# Changing a nanobody against an MmcQ/YjbR family protein

The starting design was a 122-residue nanobody that sat against its target, an MmcQ/YjbR family DNA-binding protein from Pseudomonadota, mainly through its CDR3 loop. All structures and binding outcomes described here were computed, not measured.

Target sequence: MITRSEIFDYAEKKFDAKPDYPFEKFPHYAVLRHSDDDRWFGLVMDVAKDKLGLDGEGTVEVIDIKCHPQKVDDLKSKPGFRPAYHMNKEHWLTVVLDGSVSKDELFALLDESYELTK

Starting nanobody: QVQLVESGGGVVQPGRSLRLSCAASGFTISGLTVGWYRQAPGKQRELVASISAVDGRTNYADSVKGRFTISRDNSKNTMYLQMNSLKPEDTAVYYCATGLLFTQEEEDYEHWGQGTQVTVSS

Backbone model:
């Protein structure tokens, strides 16, 4: 099960990107930005499971990443994926950090998000 | 029927002001990110101003800072752009748009108006 800390470590090592917390109303929501222009390539949130159509009580960690619309359509209903939470649902995808999506697959998606937002 | 309709465009002399309005129907703009974009002939569409749904912060293109003011009236389901000290380089078609809570980039806005022409010429 990948954690936000592991995602942040990967983004720092690969992209020189550090998380920041720009939302006063959402102090735990973290943004991954390009170091040279502040554009977002990832948004990490803790979200109530029922907001994502998931069974159980409480929250789960997610990351929103930018994705090609065709890939969004292909993935959004598969295990570990949901239509983007609070982001454009054509160009963004929510990845649920519950172990359904492997670390390698998540990092590949994060790489693609970085390239699409460049 | 989801719709954004701009109004208030026209032809004005340099140094004058215009106020653009954008009325939404078929959906509520409360809780949404709102923005104004413009496109001059032969140029790419560019952000003019936006209001973030998250914290209410405004953003302005450098070329309009201090001259333009974006605002919204959620009770009228309408957003506005007050354009003061207009210059010939402000000549463009102006579009309003709305997006979800964390909308940041042009392609992430979901609803767009048809545009209103603003022409600044002597």

Numbering runs sequentially along each chain and follows no antibody scheme. At the center, binder F102 lay in a largely hydrophobic pocket formed by target F23, Y29, W40, L43, H86 and M87, its backbone hydrogen-bonded to that of H86. Beside it, binder L100 rested on target H86 and M87, and binder L101 on F26 and H86.

The loop then turned polar. Binder Q104 hydrogen-bonded to target W40, while binder E105 and E107 formed salt bridges with target R39 and K66, respectively. Binder D108 hydrogen-bonded to target N88 and W92, and binder E110 lay beside N88. From CDR2, V54 leaned on target F23 and F26.

Each round changed the best design so far, called the template.

## Round 1: D108S

The predicted effect of D108S on binding was detrimental. The aspartate had lain against target N88 and W92, with a backbone hydrogen bond to the first and a further bond to the second. The variant could not be placed reliably on the target. Serine is shorter and uncharged, so it probably could not sustain that network.

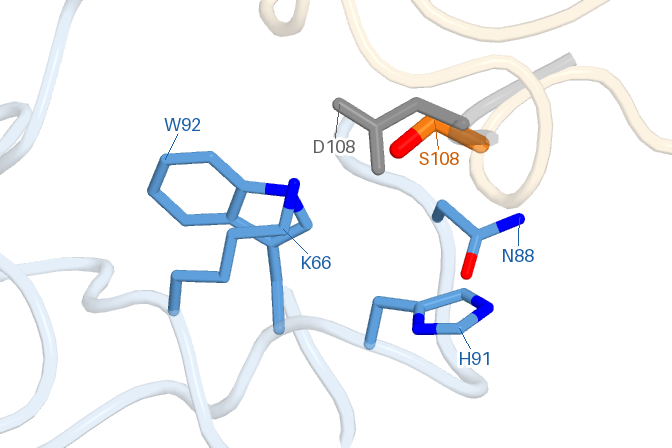
D108S, laid onto the template's pose near target K66, N88 and W92, with the old side chain gray, the new one orange and target residues blue. In every panel, a dashed line is a polar contact in that particular model; only those that persist from model to model count as bonds in the text.

## Round 2: F102Y+E107H+D108T

Modelled engagement of the target by the F102Y+E107H+D108T variant waned, and no dependable pose emerged. The changes added a hydroxyl to the ring in the pocket, removed the acid paired with target K66, and replaced the hydrogen-bond partner of target W92. Any of these could have been responsible.

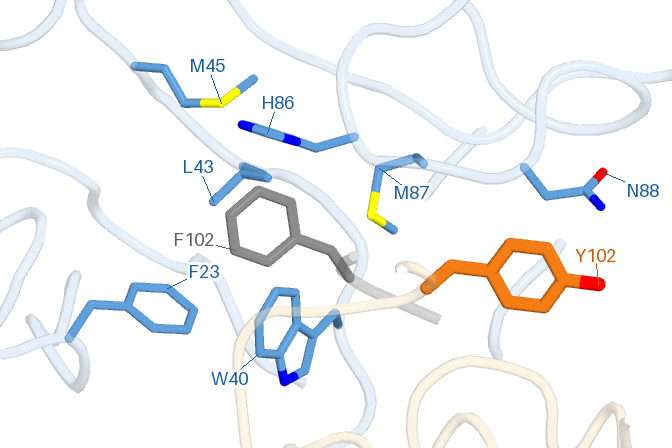
F102Y among target F23, W40, L43, H86 and M87.

## Round 3: E107R

Swapping in E107R left the nanobody a weaker predicted binder. The glutamate had paired with target K66 and touched H91, whereas the variant's placement was uncertain. Reversing the charge presumably turned attraction to the lysine into repulsion.

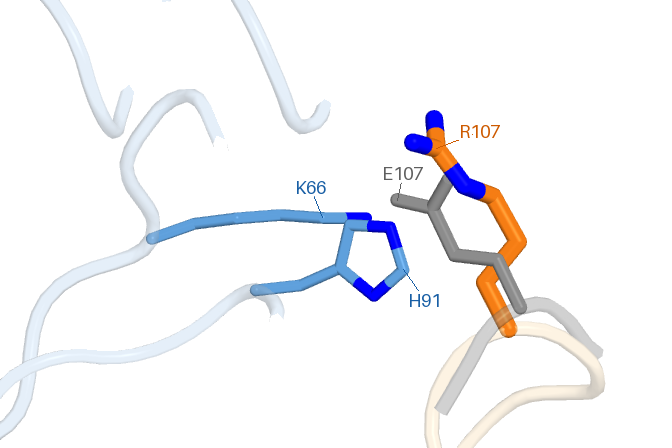
E107R beside target K66 and H91.

## Round 4: F102Y+Q104Y+E107W

F102Y+Q104Y+E107W weakened computed binding to the target. Large aromatic rings replaced the polar partners of target W40 and K66, while the pocket residue became more polar. Crowding and a lost salt bridge are both plausible causes, but there was no trustworthy pose to examine. The starting design remained the template.

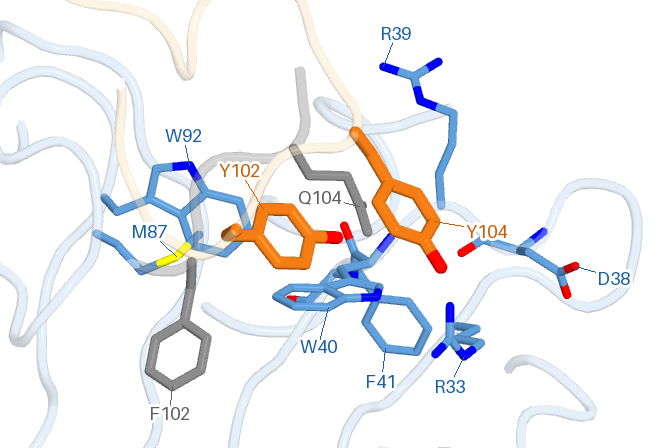
F102Y and Q104Y, laid onto the template's pose near target R39, W40 and M87.

## Round 5: S52T

The S52T variant gained predicted affinity. Neither serine nor threonine at this CDR2 position made steady contact with the target, and binder Q104 even lost its hydrogen bond to target W40, so the contacts do not explain the gain. Threonine's branched side chain may have steadied the loop. S52T was carried forward.

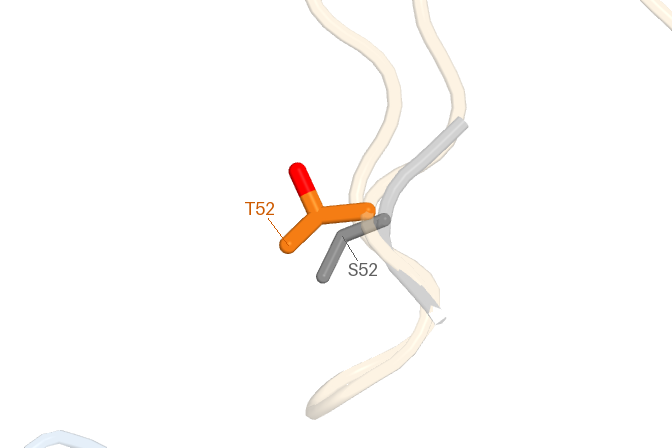
S52T, with no target residue near enough to be drawn.

## Round 6: V54P+L100A+E110D

With V54P+L100A+E110D introduced, predicted affinity rose. Proline kept valine's contacts with target F23 and F26 and added a backbone hydrogen bond to K25. Alanine, although smaller than leucine, still reached target H86 and M87. Aspartate hydrogen-bonded to target N88, which the longer glutamate had only grazed.

Elsewhere, binder D108 gained a salt bridge with target K66, and binder F102 picked up target F26 while losing touch with M45. A stiffer CDR2 and shorter CDR3 side chains may have allowed a closer fit, though no single change can be credited. All three entered the template.

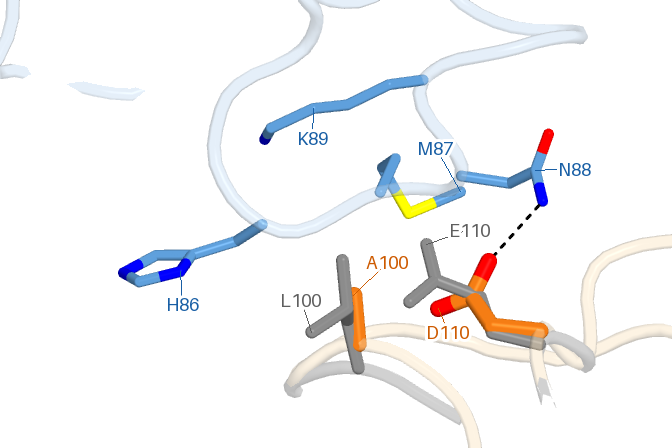
L100A and E110D alongside target H86, M87, N88 and K89.

## Round 7: E107W+D108Y+Y109N

The computed effect of E107W+D108Y+Y109N was strongly detrimental, and the variant found no convincing position. Both acids had paired with target K66, and D108 had also bonded to target N88 and W92, whereas binder Y109 had merely brushed N88. Exchanging the acids for bulky, neutral rings was the likeliest cause.

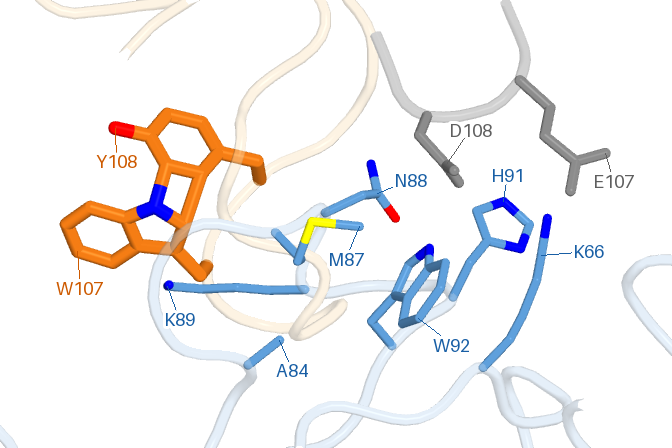
E107W and D108Y, laid onto the template's pose near target K66, N88 and W92.

## Round 8: P54Q+F102Y+D110S

Predicted engagement by the P54Q+F102Y+D110S variant waned sharply. The original residues had supplied the backbone bond to target K25, the ring in the pocket and a hydrogen bond to target N88. No reliable pose showed what survived. Every variant containing F102Y had fared worse, but always with other changes, so tyrosine's own cost stayed unknown.

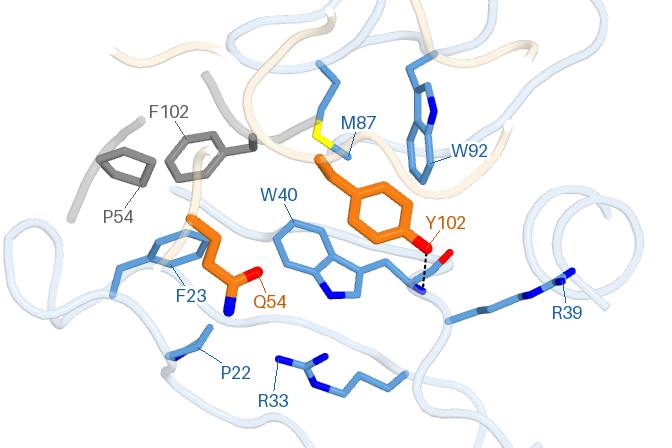
P54Q and F102Y with target P22, F23, W40 and M87.

## Round 9: F102V

Swapping in F102V made the nanobody a much weaker predicted binder, with no well-defined placement. Phenylalanine had spanned the target pocket, touching F23, F26, Y29, W40, L43 and H86. Valine is also hydrophobic, but was probably too short to reach those walls. Filling a pocket takes the appropriate size as well as the appropriate chemistry.

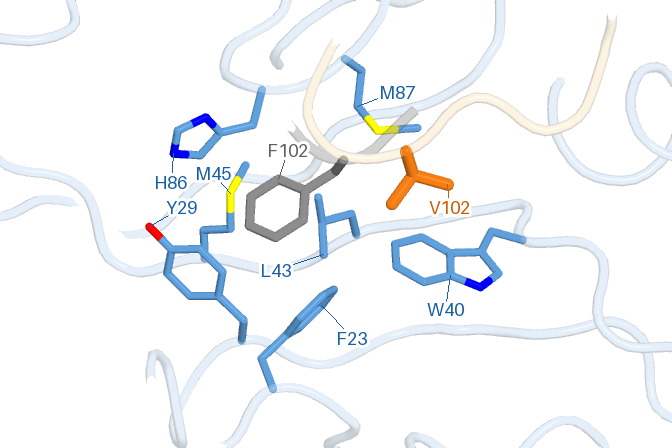
F102V amid target F23, Y29, W40, L43 and H86.

## Round 10: Q104R

Q104R greatly strengthened modelled binding. Arginine lay against target W40, as glutamine had. Meanwhile, binder E107 added a salt bridge with target R39, and binder F102 let go of target F26. Arginine's flat, positive guanidinium group can interact favorably with a tryptophan ring, and such a cation–π attraction, together with the new salt bridge, could explain the gain. Q104R joined the template.

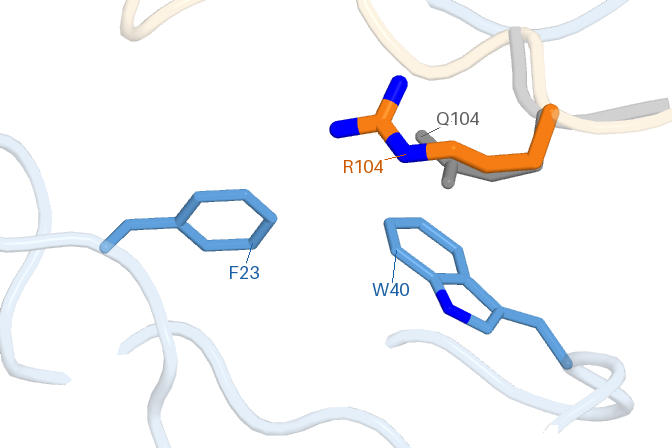
Q104R next to target F23 and W40.

## Round 11: D55K+A100Q+F102S

The D55K+A100Q+F102S variant lost much of its predicted affinity and could not be positioned with confidence. Binder D55 had only skimmed target P22 through K25, while binder A100 had sat against H86 and M87. Given the result with F102V, putting a small, polar serine in the pocket could have been enough, although the other changes may have contributed.

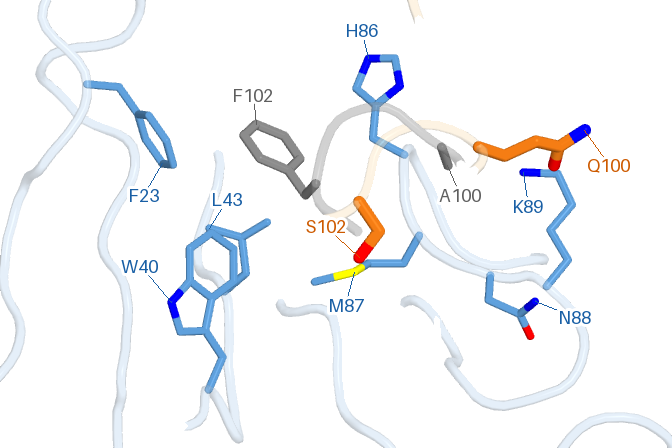
A100Q and F102S, laid onto the template's pose near target F23, W40, H86 and M87.

## Round 12: R104M

With R104M introduced, computed affinity fell steeply. Methionine still rested on target W40; binder F102 regained target F26, and binder A100 lost target H86. Touching the tryptophan was apparently not sufficient. Glutamine and methionine both did so and both fared far worse than arginine, which suggests that its charge or flat end group mattered.

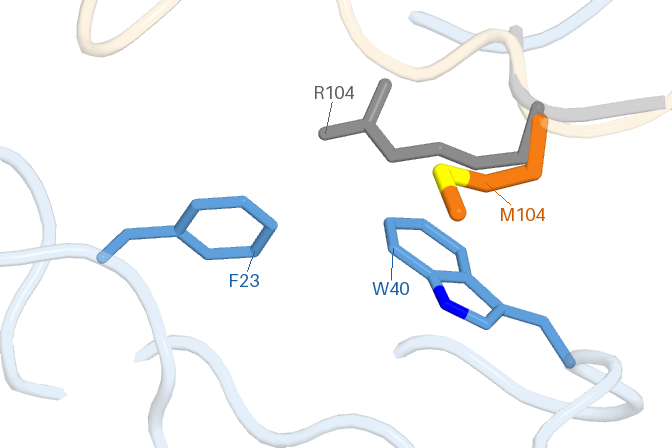
R104M next to target F23 and W40.

## Round 13: R57K

The predicted effect of R57K was essentially neutral. Neither residue held a steady contact with the target, and the exchange preserved the positive charge at this CDR2 position, so there was probably little to disturb. The template kept R57.

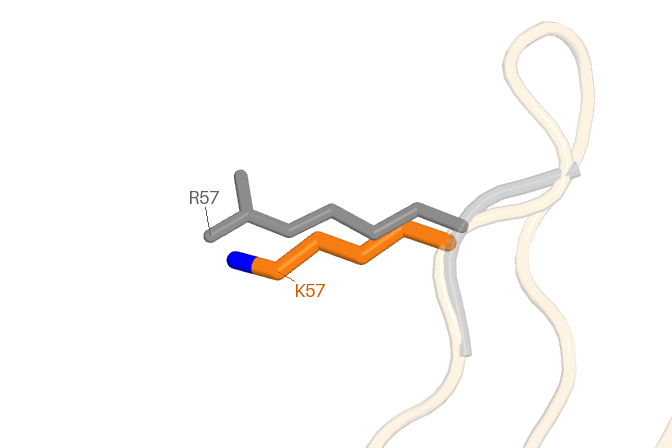
R57K, with no target residue close enough to appear.

## Round 14: T103S+R104Q+E107R

Modelled engagement by the T103S+R104Q+E107R variant dropped sharply, leaving its pose unresolved. Binder T103 had made only glancing contact with target H86 and M87. The other changes were stronger suspects: one undid the favorable arginine on target W40, and the other put a positive charge where glutamate had bridged target R39 and K66.

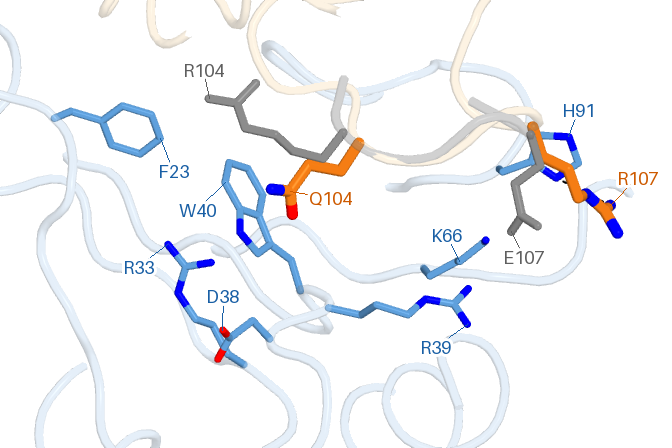
R104Q and E107R with target R39, W40 and K66.

## Round 15: P54W+D55W+L101Y

Swapping in P54W+D55W+L101Y gave a weaker predicted binder. Binder W54 kept target F23 but lacked proline's contact with F26 and backbone bond to K25. Binder W55 now lay against target E24, and binder Y101 reached target F26 as well as H86.

Further away, binder F102 lost target M87, and binder R104 bonded to the backbone of target D38 but came near the like-charged target R33. The larger rings seem to have made new contacts at the expense of the existing fit.

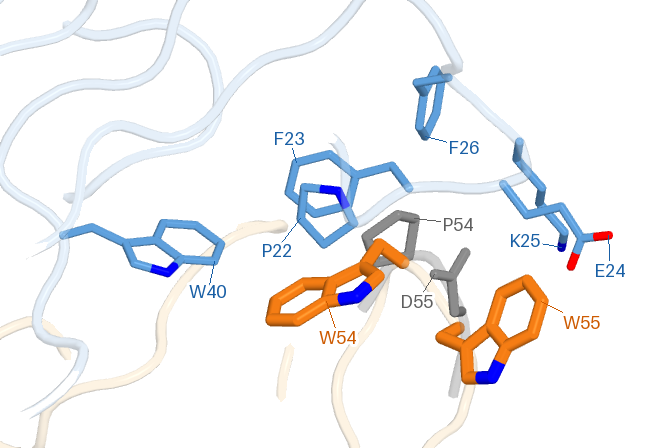
P54W and D55W along target P22, F23, E24, K25 and F26.

## Round 16: R104S+D108E+D110Q

R104S+D108E+D110Q greatly weakened predicted binding, and no credible pose remained. Losing the arginine on target W40 could account for much of this. The other changes lengthened side chains that had fitted around target K66, N88 and W92. Hydrogen bonds are sensitive to geometry, so even the charge-preserving D108E may have carried a cost, but it was not tested alone.

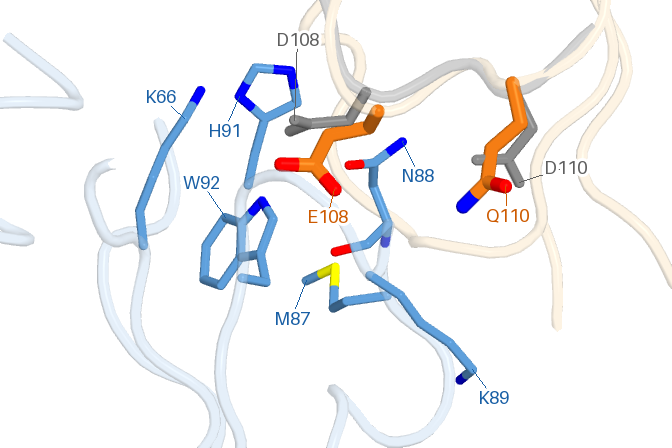
D108E and D110Q, laid onto the template's pose near target K66, N88 and W92.

## Round 17: A100I

The A100I variant suffered a large loss of computed affinity and had no settled placement. Alanine had fitted against target H86 and M87. Size alone is an incomplete explanation, since the equally large leucine had sat there in the starting design. Isoleucine branches closer to the backbone, which may have crowded the contact or distorted CDR3.

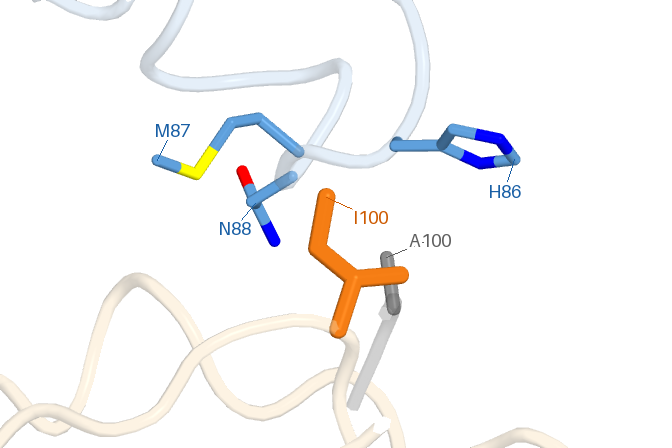
A100I, laid onto the template's pose near target H86, M87 and N88.

## Round 18: E107Y

With E107Y introduced, predicted affinity fell a long way, and the binding position became uncertain. Glutamate had paired with both target R39 and K66, which neutral tyrosine cannot do. Together with E107R, this suggested that the site needed a negative charge, and that merely avoiding a positive one was not enough.

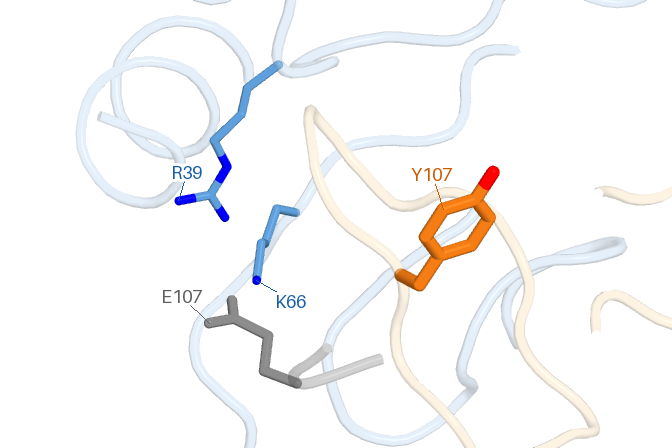
E107Y, laid onto the template's pose near target R39 and K66.

## Round 19: F102W

The modelled effect of F102W was strongly detrimental. Tryptophan stayed in the pocket and kept the backbone bond to target H86. It added target F26 and M45 but lost W40, while binder P54 lost its bond to target K25. The larger ring may have pushed the nanobody slightly out of register, at a cost the new contacts did not repay.

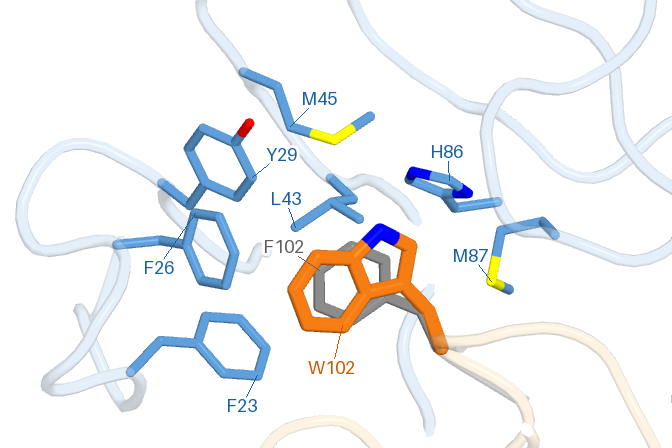
F102W among target F23, F26, Y29, M45 and H86.

## The final design

The best design was the template from round 10, carrying S52T+V54P+L100A+Q104R+E110D. It was predicted to bind far better than the starting nanobody, and its interface was modelled with confidence.

Final sequence: QVQLVESGGGVVQPGRSLRLSCAASGFTISGLTVGWYRQAPGKQRELVASITAPDGRTNYADSVKGRFTISRDNSKNTMYLQMNSLKPEDTAVYYCATGALFTREEEDYDHWGQGTQVTVSS

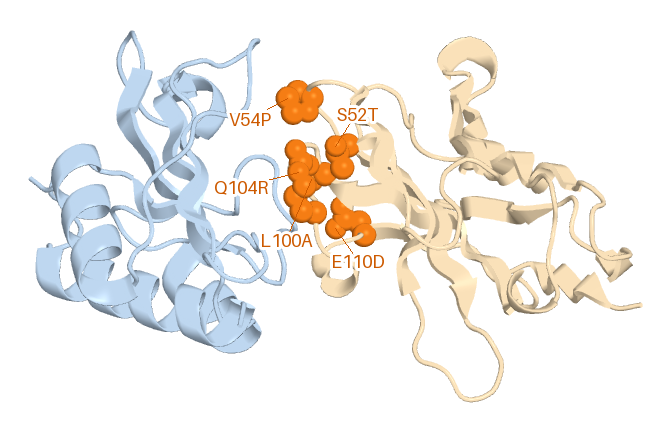
The whole final complex, with the target pale blue, the binder pale orange and the side chains that differ from the start as orange spheres.

## What this target wants from a binder

The predictions favor a closely fitted aromatic anchor with charged contacts beside it. The anchor is phenylalanine at binder position 102, in the pocket lined by target F23, Y29, W40, L43, H86 and M87. Valine appeared too small there and tryptophan too large. At binder position 104, arginine against target W40 was strongly preferred to glutamine or methionine.

They also favor acids facing target R39 and K66, namely binder E107 and D108, with D108 also bonding to target N88 and W92. Binder E105 paired with R39 too, but was never varied. Around this core, binder P54 against target F23 and F26, A100 against H86 and M87, and D110 at N88 were favored as a set. Binder T52 helped without a steady contact.

The changes to avoid, on these predictions, are resizing the anchor, neutralizing or reversing the acids at 107 and 108, removing the arginine at 104, placing isoleucine at 100, and loading the rim of the interface with several bulky rings at once.